# Reshaping a minibinder against a TfoX/Sxy family protein

The starting design was a 63-residue minibinder with two helices and three strands, set against a TfoX/Sxy family protein from Chryseobacterium. No binding was measured; every structure and effect described here was computed.

Target sequence: MYNETLVNRIRETLIGEKNVVEKKMFQGLSFMVDDKLCIGVRDNEILCRIDPEKAELELEKNYCRPMMHGGKMMKGYIFISEEGYRHNSDFHYYVNLCLEYNKVVQKTKKK

Starting binder: EEEEIIEEEEEGLTLESVIFFPSGDIVFIWADKDGNLYMDVLETDDPEEALKIFNYYKKYIKQ

The two are predicted to dock like this:
Amino acid sequence: MYNETLVNRIRETLIGEKNVVEKKMFQGLSFMVDDKLCIGVRDNEILCRIDPEKAELELEKNYCRPMMHGGKMMKGYIFISEEGYRHNSDFHYYVNLCLEYNKVVQKTKKK
Amino acid sequence: EEEEIIEEEEEGLTLESVIFFPSGDIVFIWADKDGNLYMDVLETDDPEEALKIFNYYKKYIKQ
């Protein structure tokens, strides 16, 4: 499940980006930007793909937690709870972190 | 002909998981020597092609 209002807010923020595709993944909704996973929504949390070193710094905040798979940390992926994006400036801070990293991460190679 | 190399495999990463989606998307989850995970998403518009890719890589999943 995912919060439709939050999804719409992210969708509106990404209007100026090229090649945005929405995918249902990880029991939520993910936004692919330039063929790369960028930002997502699961329930009321924002999934952010950001620079792994910056992600480690953000994880020091109590409203940030790592994305886990099988008990192991997914580097560069963090969830931001409602407290962390309640203010518009904080929301856009995290969206901008995602977009900055999206510009430098390489696309997965074609088959 | 040898295997195709995806970027994370070239850097000492091992394949932890591969997830196939009926939409034609594939998620690769790689692990480094410290147990940290890295995710790649491969988009295809062709579920049959995606299934071939999935079947090729699932045999390289490290237990």

The binder presented its strands to the target. On the third strand, Leu37 made backbone hydrogen bonds with target Met73 and Lys75, Met39 lay against target Phe26, Met67, Met74 and Tyr77, and Val41 touched target Met32 and Leu37. Binder Glu16 formed a salt bridge with target Lys72, while binder Asp25 and Glu43 paired with target Lys23.

Each mutant was made from the best design so far and compared with it. Replacements always refer to the binder.

## Glu16 to Pro, Tyr38 to Arg

This pair was predicted to be damaging. Glu16 had paired with target Lys72, and Tyr38 had rested on target Lys75. The mutant had no reliable placement, perhaps because proline disrupted the strand or arginine repelled the lysine.

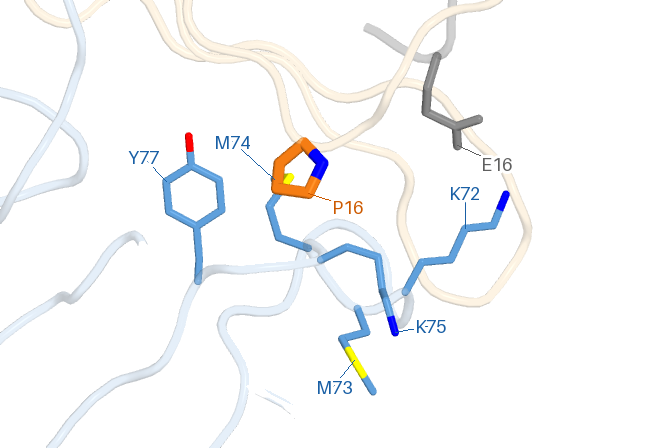
Glu16 to Pro overlaid on the earlier pose near target Lys72 and Lys75, with the old side chain gray, the new one orange and target residues blue. The close-ups each come from a single predicted structure, whose polar contacts are dashed; the discussion ignores those that don't recur across predictions.

## Met39 to Phe, Leu42 to Ala

Weaker binding was predicted for this mutant, and its position was uncertain. A rigid ring may not have fitted where flexible Met39 lay among target Phe26, Met67, Met74 and Tyr77. Alanine also offered less surface than Leu42 to target Thr108.

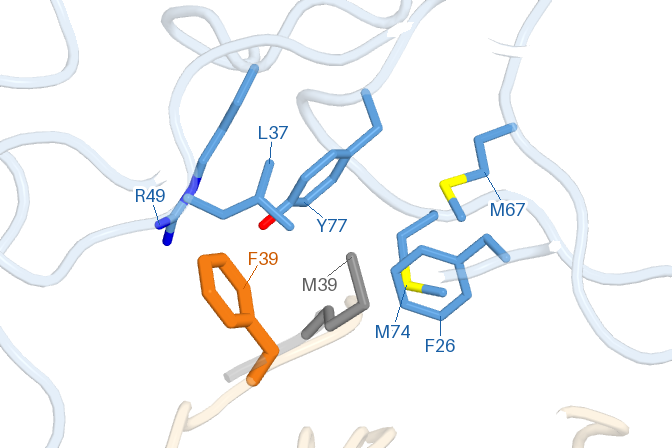
Met39 to Phe overlaid on the earlier pose, with target Phe26, Met67, Met74 and Tyr77.

## Ile29 to Thr, Leu42 to Ile

These replacements were predicted to destabilize the complex, and no dependable pose emerged. Ile29 had covered target His69 and Met74, which a smaller, polar threonine might do poorly. Position 42, beside target Thr108, stayed hydrophobic.

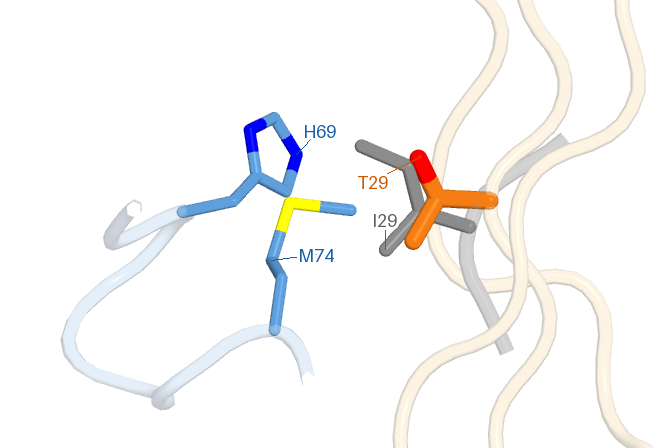
Ile29 to Thr, with target His69 and Met74.

## Glu7 to Asn, Leu42 to Ile, Thr44 to Met

This mutant was predicted to be tolerated, with no clear change, and was not kept. Ile42 retained target Thr108 and, like Met44, reached target Lys110, while Asn7 lost a faint contact with target Lys109. Since Ile42 was acceptable here, Thr29 was the likelier problem in the previous mutant.

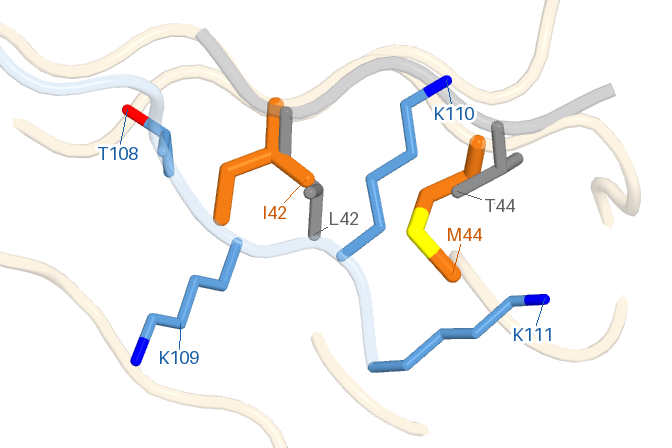
Leu42 to Ile and Thr44 to Met, with target Thr108 through Lys111.

## Ser17 to Ala, Leu37 to Lys, Val41 to Ile

The combination was predicted to bind more weakly and could not be placed with confidence. Alanine lacked the hydroxyl with which Ser17 had bonded to target His69. Lysine brought positive charge where Leu37 had touched target His69, Lys72, Met73 and Met74, and isoleucine added bulk near target Met32. Any could have contributed.

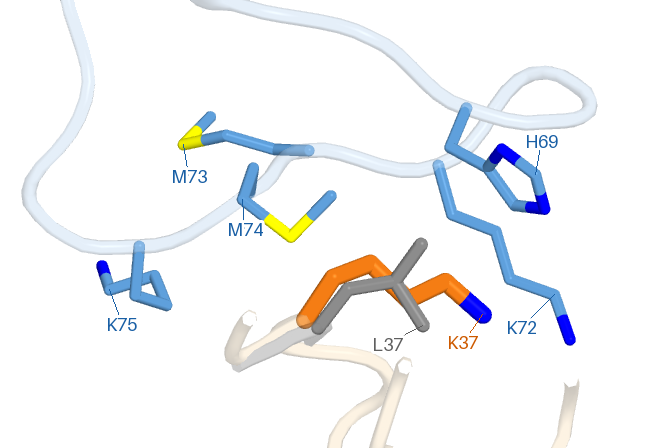
Leu37 to Lys overlaid on the earlier pose, with target His69 and Lys72 through Lys75.

## Asn36 to Asp, Leu42 to Met, Glu43 to Ile

Together these were predicted to be advantageous, giving a new best design so far. Glu43 had paired with target Lys23 but sat near target Asp35. Isoleucine gave up the salt bridge and removed that like-charge encounter, while still touching target Lys23 and Met32. Met42 extended to target Lys110, and Asp36 put a negative charge by target Lys75.

Elsewhere, binder Met39 gained backbone hydrogen bonds to target Arg49 and Tyr77, and binder Asp40 paired with that arginine. The strand may have seated better, though no single replacement could be credited.

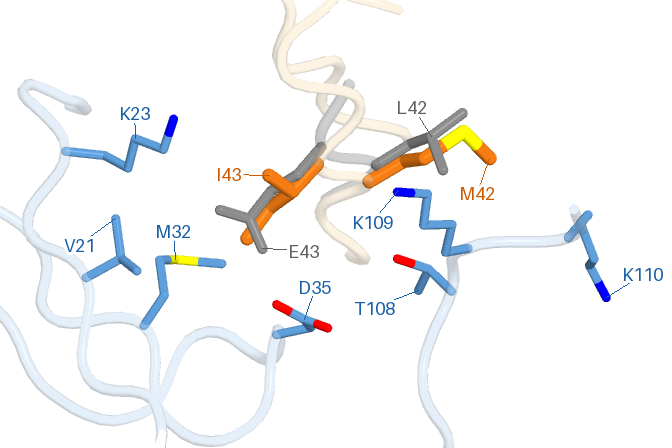
Glu43 to Ile and Leu42 to Met, with target Lys23, Met32, Asp35, Thr108 and Lys110.

## Met39 to Ser, Ile43 to Thr

This mutant was predicted to be severely damaging and lacked a credible pose. Both side chains became smaller and more polar. Serine probably left empty the hydrophobic space by target Phe26 and Met67, and threonine offered less nonpolar surface to target Met32.

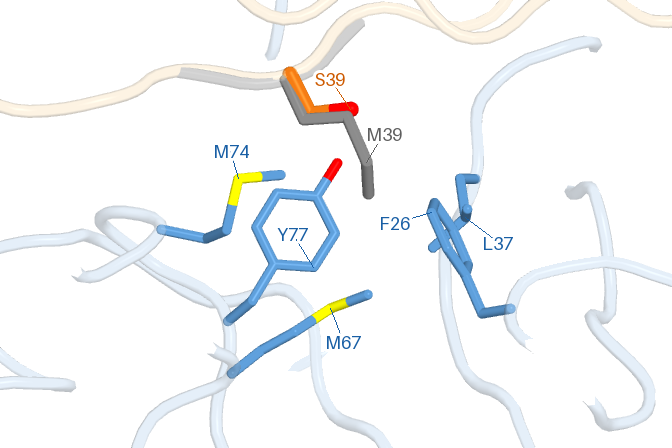
Met39 to Ser, with target Phe26, Met67, Met74 and Tyr77.

## Phe20 to Leu, Tyr38 to Trp

Tighter binding was predicted, and both replacements were carried forward. Trp38 kept tyrosine's contact with target Lys75 and added target Pro52, although binder Asp45 lost a salt bridge to target Lys23. Neither residue at position 20 touched the target consistently, so the broader ring, well suited to lying against proline, was the more plausible cause.

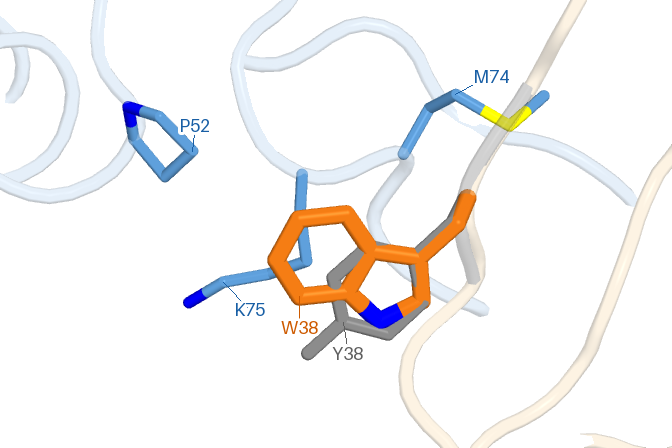
Tyr38 to Trp, with target Pro52, Met74 and Lys75.

## Glu4 to Leu, Val41 to Thr

The pair was predicted to destabilize the complex. Leu4 lost the salt bridge to target Lys111. Val41 had touched target Met25, Met32 and Leu37, but threonine kept only Met32 of these, and binder Met39 lost its backbone hydrogen bonds. A hydroxyl probably suited this hydrophobic patch poorly.

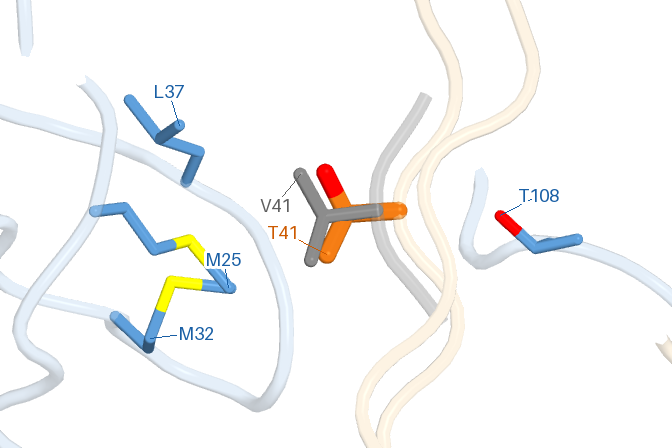
Val41 to Thr, with target Met25, Met32, Leu37 and Thr108.

## Glu4 to Val, Ile26 to Val

These were predicted to be tolerated, without a gain, and were not adopted. Val4 gave up the salt bridge to target Lys111 and only grazed target Lys110, while binder Asp45 regained target Lys23. Position 26 made no lasting contact. The Glu4 bridge thus seemed dispensable, pointing to Thr41 in the preceding mutant.

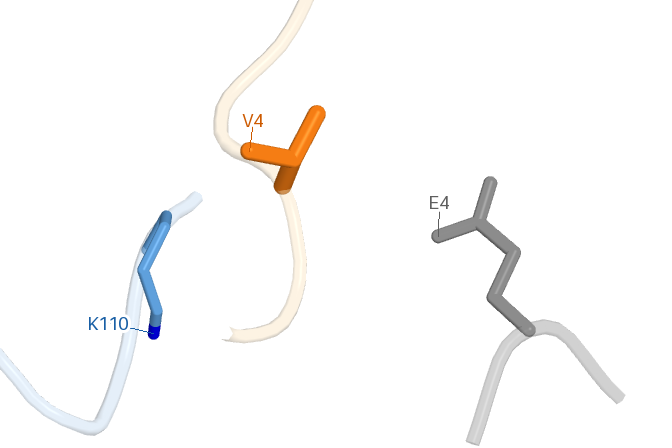
Glu4 to Val near target Lys110, with the old binder overlaid on the new pose.

## Glu8 to Trp, Met39 to Phe, Met42 to Tyr

Much weaker binding was predicted, with no trustworthy pose. Aromatic rings replaced Met39 near target Phe26, Met42 against target Thr108 and Lys110, and Glu8, which had only brushed target Lys109. Crowding at position 39 would fit the earlier Phe39 mutant, but was not isolated.

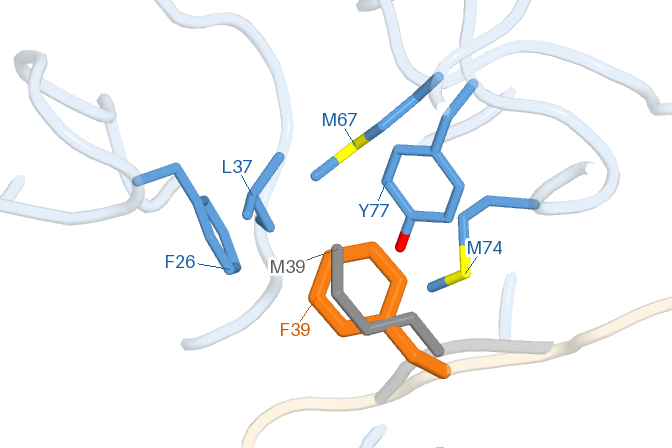
Met39 to Phe, with target Phe26, Leu37, Met67, Met74 and Tyr77.

## Glu1 to Met, Glu4 to Val, Ile6 to Glu, Ala50 to Gly

This set was predicted to stabilize the complex and became the best design so far. Val4 traded target Lys111 for contact with target Lys109, and Met1 skimmed target Lys110. Binder Glu7 and Asp45 gained salt bridges to target Lys109 and Lys23, respectively. Positions 6 and 50 had no stable target contact. The first helix may have met the lysine-rich tail better, but Val4 had brought no gain earlier, and the cause remained unclear.

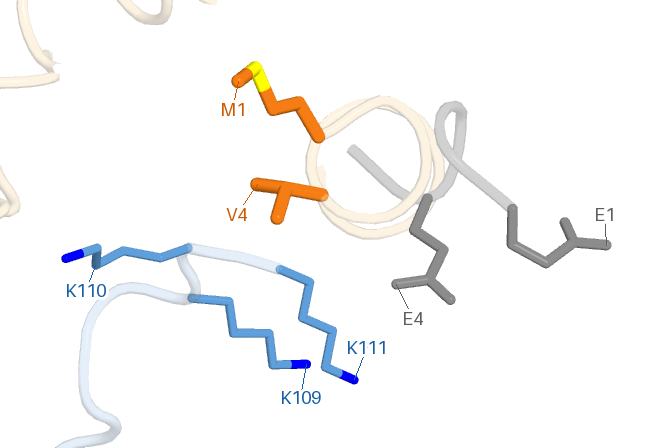
Glu4 to Val and Glu1 to Met near target Lys109 through Lys111, with the old binder overlaid on the new pose.

## Ser17 to Asn, Asp25 to Tyr, Val41 to Asn

The mutant was predicted to be highly damaging, and its placement was unresolved. Tyrosine removed the charge that paired Asp25 with target Lys23, and Asn41 brought a polar amide to the patch around target Met25. Either seemed costlier than replacing Ser17, by then only lightly touching target His69.

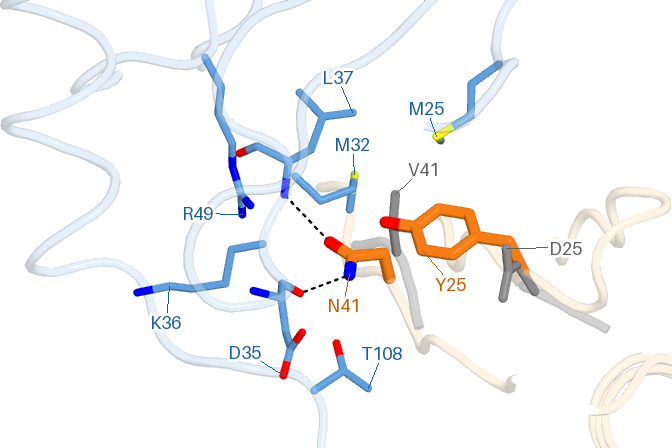
Val41 to Asn and Asp25 to Tyr, with target Met25, Met32, Leu37 and Thr108.

## Asp36 to Gln, Ile43 to Trp

This pair was predicted to bind far more weakly. Gln36 still touched target Lys75, though without a charge. Trp43 kept target Met32 and Asp35, and added target Lys23 and a backbone hydrogen bond to target Lys110. However, binder Met39 lost its bond to target Arg49, so the large ring may have shifted the strand despite making more contacts.

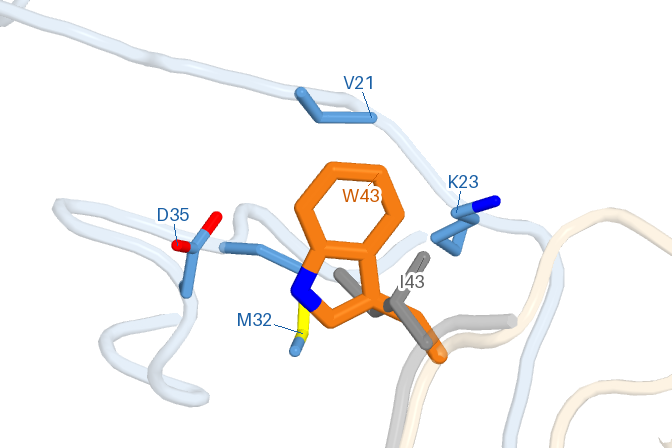
Ile43 to Trp, with target Val21, Lys23, Met32 and Asp35.

## Met39 to Phe, Ile43 to Glu

A strongly destabilized complex was predicted, with no settled pose. Glutamate returned negative charge to a position beside target Asp35. Phenylalanine again replaced the methionine lying against target Phe26 and Met67, and may again have fitted badly.

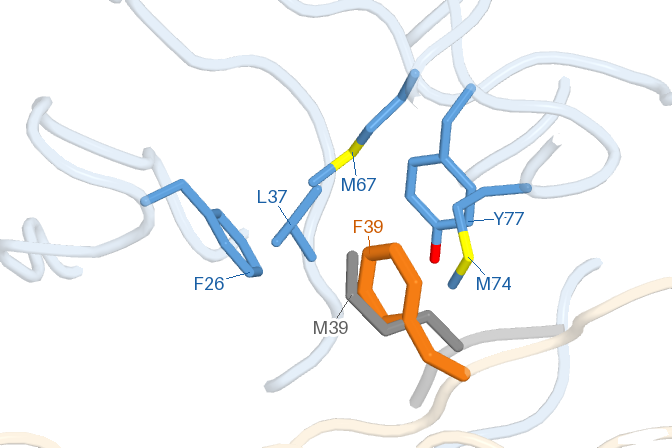
Met39 to Phe, with target Phe26, Met67, Met74 and Tyr77.

## Glu8 to Lys, Ile43 to Val

These replacements were predicted to be advantageous and were kept. Ile43 had lain against target Met32 and Asp35. Valine instead touched target Lys23 and made a backbone hydrogen bond to target Lys110, perhaps because a smaller side chain let the loop settle. Position 8 had no persistent contact, though its charge reversal could have contributed.

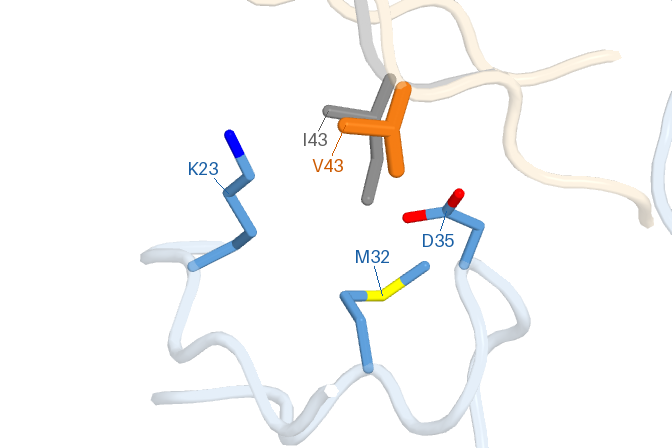
Ile43 to Val, with target Lys23, Met32 and Asp35.

## Glu16 to Trp, Leu37 to Gln, Val43 to Trp

This mutant was predicted to be very damaging. Trp16 lost the salt bridge to target Lys72. Gln37 lost contact with target His69 and the backbone bond to target Met73, suggesting looser strand pairing. Trp43 spread onto target Met32 and Asp35 and, as with the earlier Trp43 mutant, binder Met39 lost its bond to target Arg49.

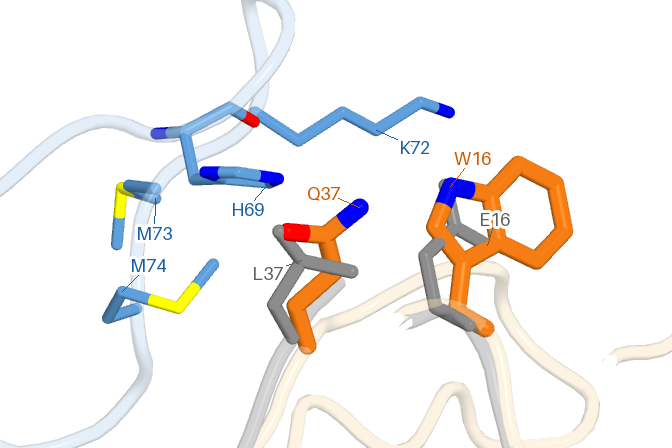
Leu37 to Gln and Glu16 to Trp, with target His69, Lys72, Met73 and Met74.

## Val27 to Ile, Asp36 to Trp, Asp40 to Gln, Val43 to Tyr

Binding was predicted to be much weaker, and no convincing pose was found. Acidic groups disappeared beside target Lys75 and Arg49, while bulk increased near target Phe26 and Lys23. Both lost charge pairing and crowding were plausible causes.

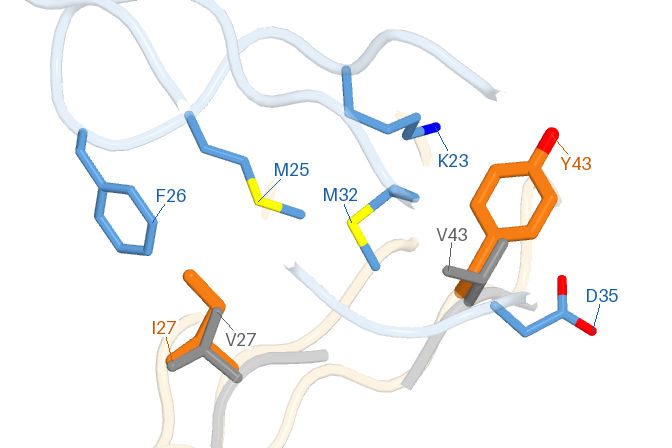
Val43 to Tyr and Val27 to Ile, with target Lys23, Phe26, Met32 and Asp35.

## Glu7 to Asp, Val27 to Ile, Val41 to Leu, Met42 to Ser

The set was predicted to destabilize the complex greatly. Asp7 and Ile27 preserved their contacts with target Lys109 and Phe26, respectively. Leu41 lost target Leu37, and Ser42 lost target Lys110 and scarcely reached target Thr108. Binder Met39 also lost its backbone hydrogen bonds, suggesting that the third strand had slipped.

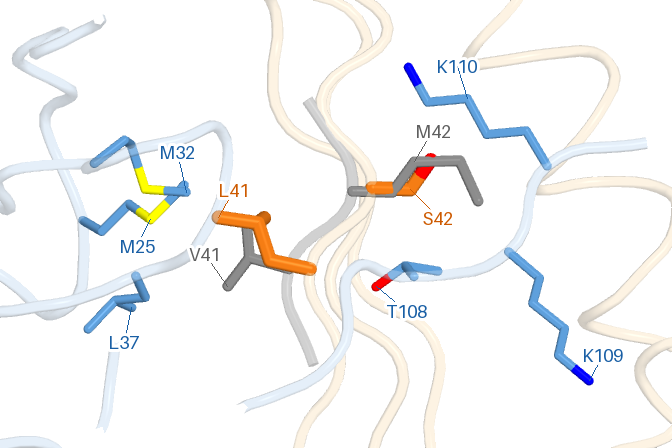
Val41 to Leu and Met42 to Ser, with target Met25, Met32, Leu37, Thr108 and Lys110.

## The final design

The best design overall came from the Glu8 to Lys, Ile43 to Val mutant. It also carried Met1, Val4, Glu6, Leu20, Asp36, Trp38, Met42 and Gly50. It was predicted to bind far more tightly than the start, with a confidently modelled interface.

Final binder: MEEVIEEKEEEGLTLESVILFPSGDIVFIWADKDGDLWMDVMVTDDPEEGLKIFNYYKKYIKQ

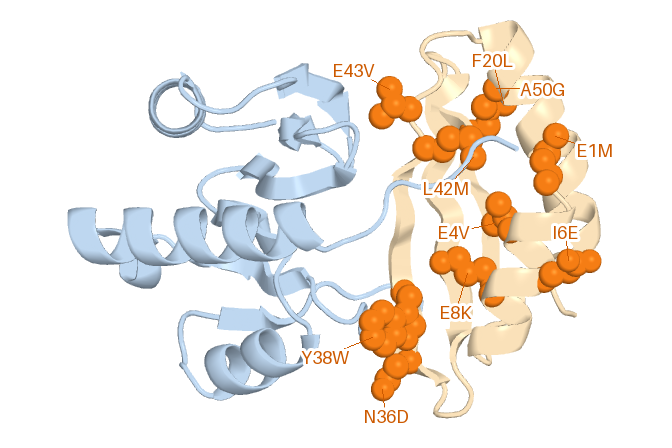
The final complex, with the target pale blue, the binder pale orange and side chains that differ from the start as orange spheres.

## What this target wants

The predictions favored an interface carried by the binder's third strand: leucine at 37 beside the backbone pairing, flexible methionine at 39 among target Phe26, Met67, Met74 and Tyr77, and compact valine at 41 against target Met25, Met32 and Leu37. They also favored tryptophan at 38 by target Pro52, a sizeable nonaromatic hydrophobe at 42, and valine at 43. Binder Ile29 appeared to support this core from the second strand.

Around it, the favored designs placed acidic binder residues at 7, 16, 25, 36, 40 and 45 near the target's lysines and Arg49. The predictions argued against polar residues at 29, 37, 39 and 41, rings at 39 and 43, larger side chains at 41, very small ones at 42, and negative charge next to target Asp35. Because replacements always came in groups, these preferences remained inferences.